# A minibinder against a DUF1993 domain-containing protein

This site on a DUF1993 domain-containing protein from Pseudomonadota mixes arginines and aspartates with aromatic rings and a glycine-rich turn. A binder has to cover the nonpolar surface while finding partners for the charges and backbone groups it takes out of water.

Target sequence: MYDAAVTPCVQQLGALVGIIDKAAAHCAANKIEESALLQDRLYPDMFCLARQIRQSADFGMNTGARLAGVTPPATPAVDDTSFAAAKARVETALGFAKSLTRAQVDGAEGKTIAWTAGGNERKLKGNDYVQQFALPNFYFFVTTTYDILRHRGVPIGKRDFLGPINWL

Starting 77-residue minibinder: MSEVLKELARRNGESPENLARLIEFYKEQAIKRGKPDSAAEEALAQLKRLYFEEGEYYPADYKWFQENKGKILEAIR

The two are predicted to dock like this:
């Protein structure tokens, strides 16, 4: 379970830190107000960039935390107005995800994972939680973050999104 | 903008200006789908979906939303 659920969150959160650094550098080089970019969205009823980053960090932590039965660190419940704040949020999530051990997560495949959505308790077995809910949501938010930034001309590419790969 | 809508914006990290545009967007979508008489109800349902069904959220903010649904609906009419 660890390699399927925690490893991808660590890799993508690490890549996201690099993407945020490039977004900040882009704003500085082009005299763009960071808050303007952080409030940008792909469509009126999609989350702004700041919220896409918050959701990426939250899913990056909660995926492993729920499998391990531990509480992730608290982070500010606000959309960040600077890339420095957004980076700090993602680094907190990355540090937490890295702190999870194989022993805490392996064997959770058949465990009942419970959380609340829309005021209702939701339950899935650990494998279904990871495959059907946690990772699809996580990838949605990190991809949407990439797409807003790329659409606005931040000089990032697929290598920035994927991060390091263990080629044979 | 009413005080209840300002509070909804604050609890969801949304600027009041962006919340106002979002409400109008959902109302216009409802009208386009042939539901002009229920546009406010449709917008309320879409706000609930966006803030409390599409991502992680704090249970206290959902509880506040449910307790104030009637005031929110009245404010967006």
């Amino acid at each position: 379970m660890y390699d399927a659920a925690v490893t991808p969150c660590v890799q993508q959160l690490g890549a996201l830190v690099g993407i945020i650094d490039k977004a900040a550098a882009h704003c500085a080089a082009n005299k763009i107000e960071e808050s303007a970019l952080l409030q940008d969205r792909l469509y009126p009823d999609m989350f702004c960039l700041a919220r896409q980053i918050r959701q990426s960090a939250d899913f990056g932590m909660n995926t492993g935390a729920r499998l391990a039965g531990v509480t992730p660190p608290a982070t500010p419940a606000v959309d960040d107005t600077s890339f420095a704040a957004a980076k700090a949020r993602v680094e907190t999530a990355l540090g937490f995800a890295k702190s999870l051990t194989r022993a805490q997560v392996d064997g959770a495949e058949g465990k009942t994972i419970a959380w609340t959505a829309g005021g209702n308790e939701r339950k899935l077995k650990g494998n279904d939680y990871v495959q059907q809910f946690a990772l699809p949501n996580f990838y949605f938010f990190v991809t949407t973050t990439y797409d807003i930034l790329r659409h606005r001309g931040v000089p990032i590419g697929k290598r920035d999104f994927l991060g390091p790969i263990n080629w044979l | 903008m009413s005080e209840v809508l300002k509070e909804l914006a604050r609890r969801n990290g949304e600027s009041p200006e962006n919340l106002a545009r979002l409400i109008e967007f959902y109302k216009e979508q409802a009208i386009k789908r042939g539901k002009p008489d229920s546009a406010a109800e449709e917008a309320l349902a879409q706000l609930k979906r966006l803030y409390f069904e599409e991502g992680e959220y704090y249970p206290a903010d959902y509880k506040w939303f449910q307790e104030n649904k009637g005031k929110i609906l009245e404010a967006i009419r």

Nothing here is measured; the structures are predictions, and every outcome is inferred from them. Each round mutates the binder and is compared with the reference, the best design up to that point.

## The loop before helix 4 and the helix 2 aromatics

Round 1, Y58P + P59E, is predicted to improve binding and becomes the reference. Binder Tyr58 had rested on target Ala77 and hydrogen-bonded to the Thr75 backbone, whereas Pro58 only grazes Ala77. In exchange, Glu59, at the start of helix 4, lies against target Thr116 and Ala117 and hydrogen-bonds to the Gly118 backbone, where proline had no lasting contact. Reaching this turn plausibly outweighs the loss, though the mutations are not separated.

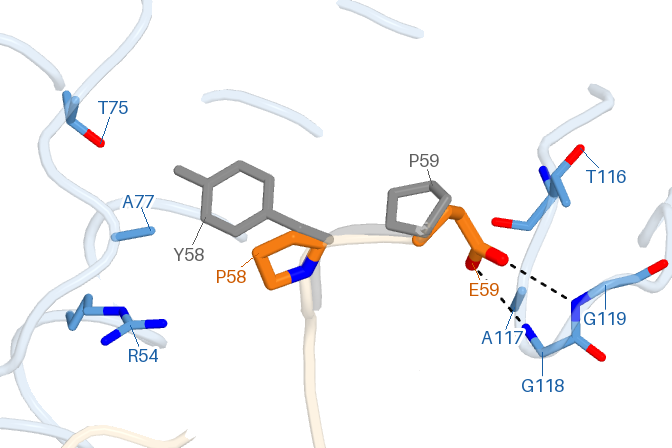
Y58P + P59E near target Thr75, Ala77 and Thr116 to Gly119, with old side chains gray, new ones orange and target residues blue. Here and below, any dashes link polar atoms that lie close in one sampled model; a bond that most other predictions lack is treated as absent in the text.

Round 2, Y26I + E56D, ranks far lower, with no reliable binding mode. In the reference, binder Tyr26 leans on target Asp45. Glu56 in the loop bonds through its backbone to target Gln55, lies along Asp58 and Phe59, and forms a salt bridge with Arg66. Aspartate keeps the charge but may be too short to reach.

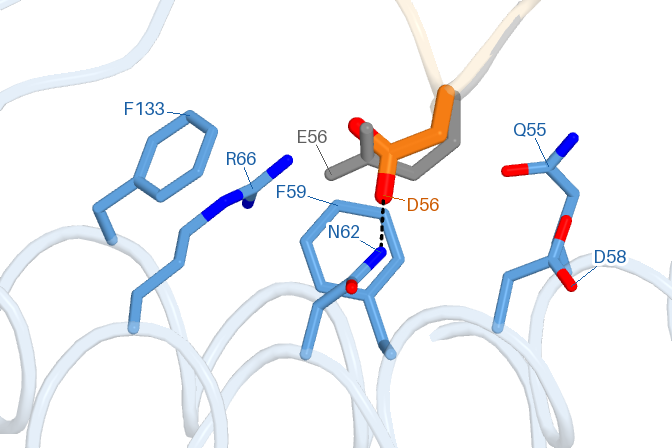
E56D with target Gln55, Asp58, Phe59 and Arg66.

In round 3, N12Y + E56Y + E59H, the predicted effect is negative. The binder docks differently, with Tyr56 among target Met46, Phe47, Phe140 and Phe141, no longer paired with Arg66. Binder Tyr12 loses the backbone hydrogen bond that Asn12 made from helix 1 to target Arg51, and His59 only brushes target Gly118. New hydrophobic contact apparently does not repay the lost polar bonds.

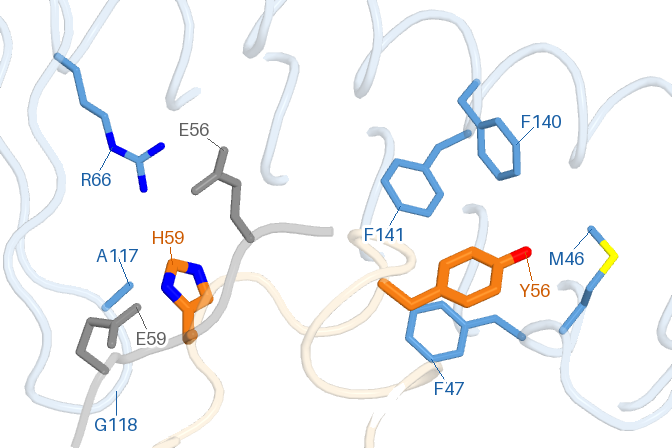
E56Y + E59H with target Met46, Phe47, Arg66, Gly118, Phe140 and Phe141, the old binder laid onto the new pose.

Round 4, F25I + G55N + E59Y, is predicted to bind much worse, and its placement is uncertain. Binder Phe25 had covered target Tyr43, Pro44 and Asp45, a patch that branched isoleucine may fit less well than a flat ring. Asn55 adds bulk where the loop's glycine skimmed target Gln55, Phe59 and Phe141, and Tyr59 removes the carboxylate at the turn. Any of these could be responsible.

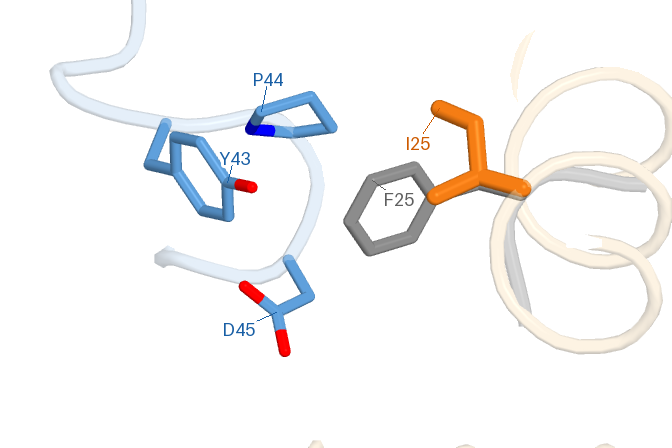
F25I with target Tyr43, Pro44 and Asp45, the variant laid onto the earlier pose.

Round 5, E56L + Y57H, ranks lower. Binder Leu56 cannot pair with target Arg66 and only skims Gln55 and Asp58. His57 finds no stable partner, whereas the longer tyrosine lay on target Ala117 and hydrogen-bonded to the Gly118 backbone. The loop seems to lose its hold on both sides, despite a new hydrogen bond from binder Tyr26 to target Asp45.

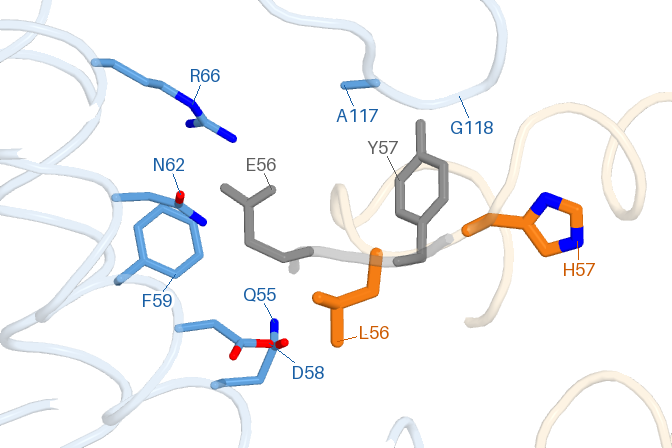
E56L + Y57H with target Gln55, Asp58, Arg66, Ala117 and Gly118.

Round 6, F25L + E56R, has a strongly negative predicted effect and gives no dependable complex. The binder again loses its ring over target Tyr43 and Pro44, and a positive charge replaces the partner of target Arg66. Poorer packing and repulsion are both plausible causes.

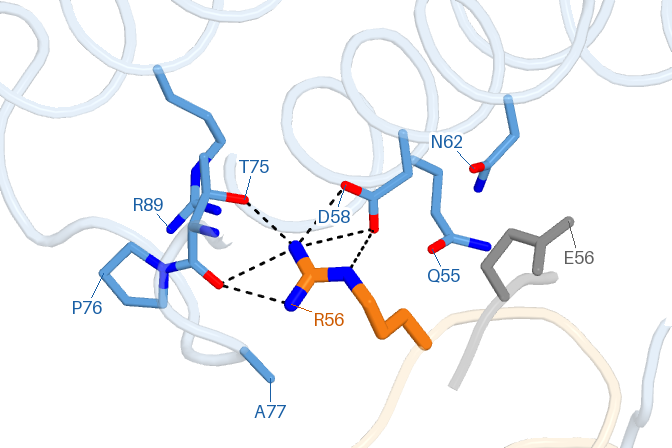
E56R with target Gln55, Asp58 and Asn62.

## The Asp45 and Phe47 patch and its flanks

Round 7, N18E + L50I, is predicted to impair binding. In helix 2, binder Glu18 turns a faint contact with target Arg41 into a salt bridge, and Tyr26 gains a hydrogen bond to target Asp45. In helix 3, however, Ile50 only grazes target Asp45 and Phe47, where leucine sat firmly on the ring. Branching nearer the backbone may cost more in packing than the polar bonds return.

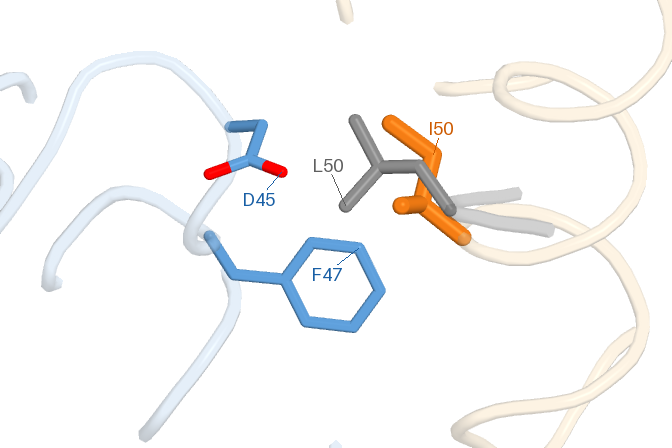
L50I with target Asp45 and Phe47.

Round 8, L50A + E59R, ranks much lower and cannot be placed with confidence. Binder Ala50 is probably too small to cover target Phe47, and Arg59 cannot accept a backbone hydrogen bond at the target's turn as glutamate can.

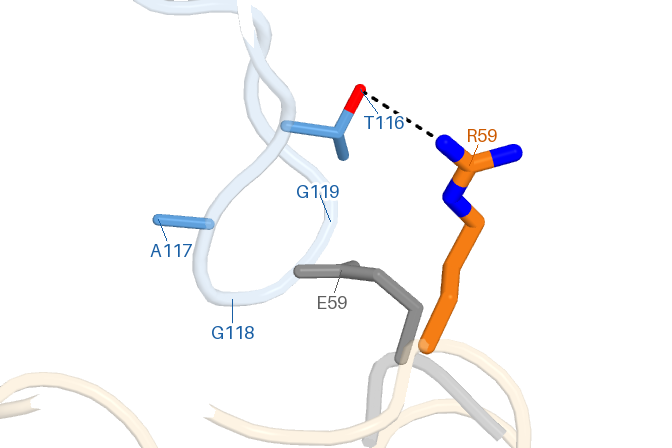
E59R with target Thr116, Ala117, Gly118 and Gly119.

Round 9, G13R + E14W, is predicted to bind far worse, also without a trustworthy pose. Binder Gly13, in the loop after helix 1, had passed close to target Arg51 and Asp79, where a long side chain may not be welcome. Trp14 gives up the glutamate's salt bridge to target Arg41.

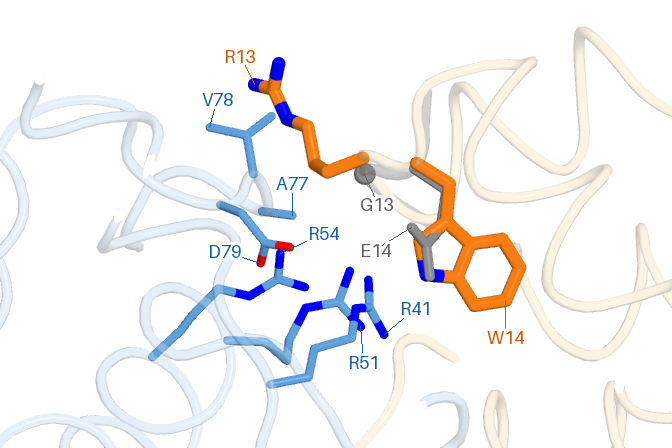
G13R + E14W with target Arg41, Arg51 and Asp79, the variant laid onto the earlier pose.

For round 10, N18E + L50I + E59A, the predicted effect is negative. The round 7 contacts recur, including the salt bridge from binder Glu18 and the loose fit of Ile50. Ala59 also lets go of the target's turn, and binder Arg21 comes near the similarly charged target Arg41. Both look unfavorable, but the first two mutations rank lower even without them.

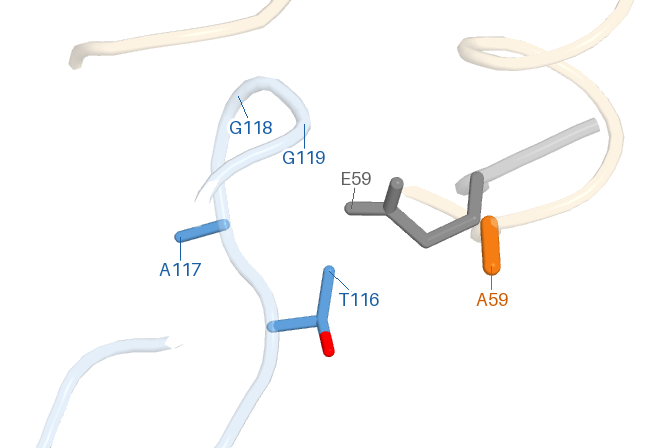
E59A with target Thr116, Ala117, Gly118 and Gly119.

Round 11, N12Q + Y26L, ranks higher and is carried forward. Binder Gln12 keeps the backbone hydrogen bond to target Arg51. Leu26 touches target Asp45 more lightly than tyrosine did, while binder Leu50 now packs against Asp45 and Met46 as well as Phe47. The smaller residue may let helix 3 settle closer, although neither mutation is isolated and binder Tyr62 loses its bond to the target Gly118 backbone.

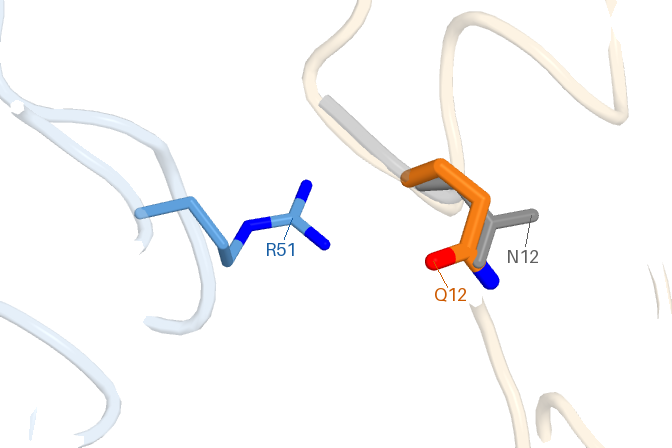
N12Q with target Arg51.

Round 12, G13L + R49K, is predicted to impair binding severely. Binder Leu13 gains packing on target Val78 and Asp79, but Lys49 in helix 3 fails to keep the arginine's salt bridge to target Asp45. Arginine's longer, forked tip may be needed, or the loop may depend on backbone angles that come easily only to glycine.

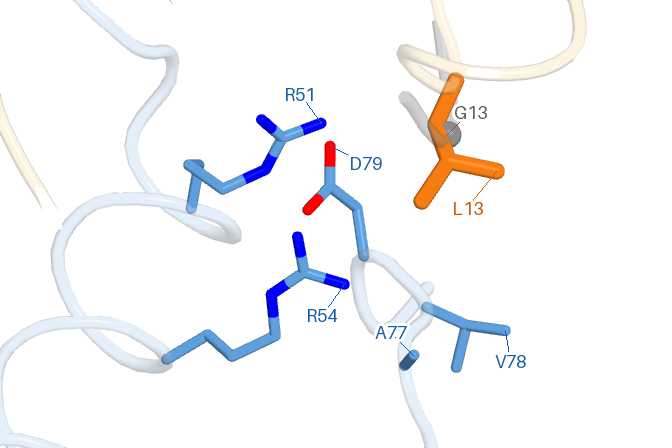
G13L with target Arg51, Val78 and Asp79.

Round 13, E14K + L50M + Y57F, ranks lower. Binder Lys14 replaces attraction to target Arg41 with like charge. Met50 keeps target Asp45 and Phe47 but not Met46, and the salt bridge from binder Arg49 disappears. Phe57 packs on target Ala117 and Gly118 but has no hydroxyl for the backbone bond. Since packing largely survives, the polar losses are the likelier cause.

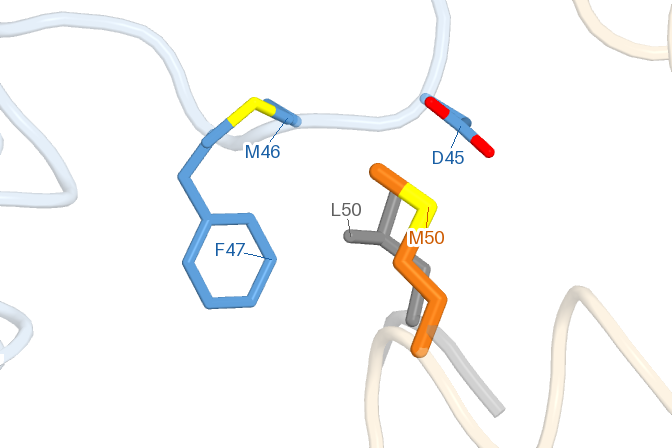
L50M with target Asp45, Met46 and Phe47.

## Around target Arg41

Round 14, N18S + L19A + K32E, all in helix 2, is predicted to bind better and becomes the reference. Binder Ser18 hydrogen-bonds to target Arg41, where asparagine only brushed Gln39. Positions 19 and 32 have no steady contact before or after, so contacts do not explain their part. Nearby, the binder's backbone gains hydrogen bonds from Gln12 to target Arg54 and from Gly13 to the Asp79 backbone. Smaller side chains may allow this closer approach, even though it brings binder Glu14 near the negative target Asp79.

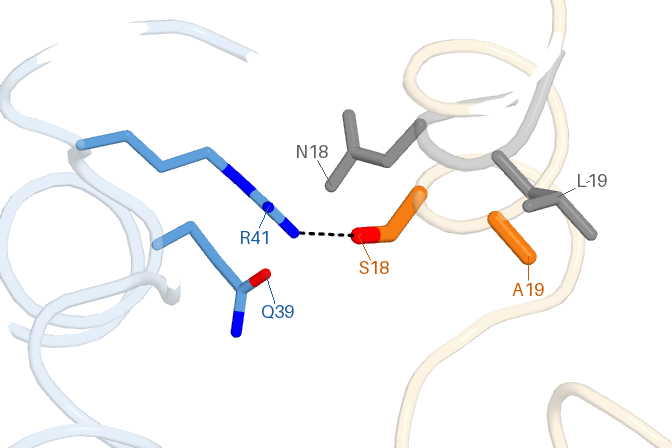
N18S + L19A with target Gln39 and Arg41.

Round 15, E14H + Y57H, ranks far lower. Binder His14 still packs against and hydrogen-bonds to target Arg41, but the salt bridge is gone, and His57 leaves the target's turn for Phe47. The binder shifts and loses the hydrogen bonds gained in round 14. Removing the like charge near target Asp79 is evidently not enough to compensate.

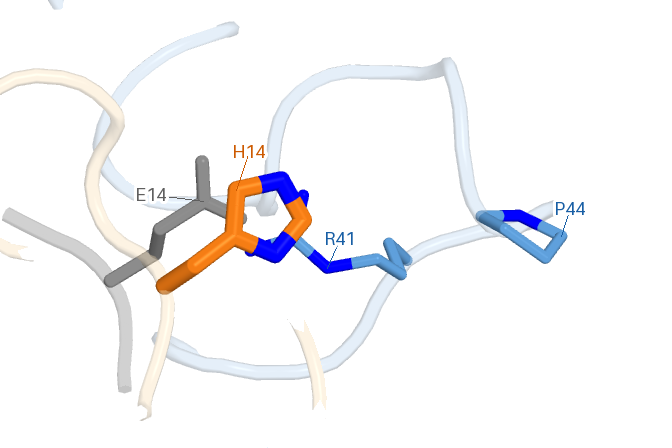
E14H with target Arg41 and Pro44, the old binder laid onto the new pose.

In round 16, E14R + S18L + E54Q, the predicted effect is strongly negative, and no credible pose emerges. Binder Arg14 and Leu18 remove both the salt bridge and the hydrogen bond to target Arg41, probably adding repulsion. Gln54 neutralizes a loop residue that only skimmed target Asn137 and Phe141.

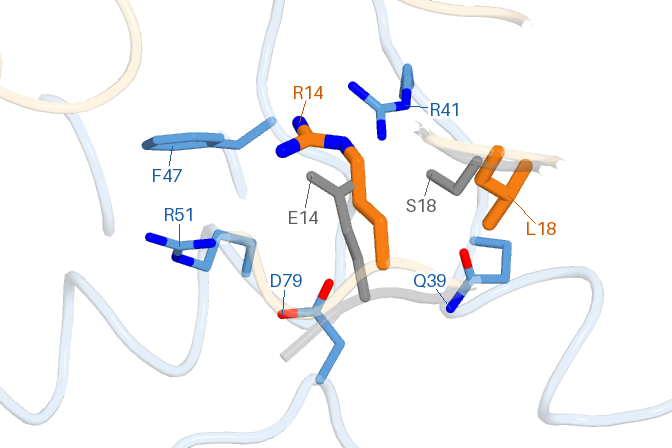
E14R + S18L with target Gln39, Arg41 and Arg51, the variant laid onto the earlier pose.

## The whole interface

The best design is that of round 14, carrying N12Q + N18S + L19A + Y26L + K32E + Y58P + P59E. It ranks far higher than the start, and its interface is predicted with confidence.

Final sequence: MSEVLKELARRQGESPESAARLIEFLKEQAIERGKPDSAAEEALAQLKRLYFEEGEYPEADYKWFQENKGKILEAIR

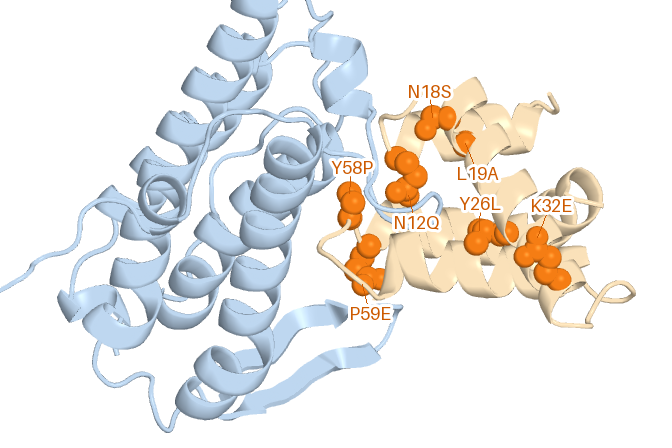
The final complex, with the target pale blue, the binder pale orange and side chains that differ from the start as orange spheres.

Because the mutations come in groups, preferences at single positions are inferences. The predictions favor a nonpolar center, with binder Phe25 on target Tyr43 and Pro44, and binder Leu50 and Tyr51 on target Phe47. Around it they favor complementary charges: binder Glu14 for target Arg41, Arg49 for Asp45, and Glu56 for Arg66.

The target's Gly118 turn suits side chains that both pack and bond to its backbone, here binder Tyr57 and Glu59. At the other edge, binder Gln12, Gly13 and the small, polar Ser18 accompany close hydrogen bonding to target Arg51, Arg54, Asp79 and Arg41.

The predictions argue against positive charges facing the target's arginines, bulk at binder position 13, aliphatic replacements for Phe25, and trading polar anchors for extra packing. Even conservative swaps at the binder's anchors, such as Asp56, Lys49 or Ile50, appear only in lower-ranked designs.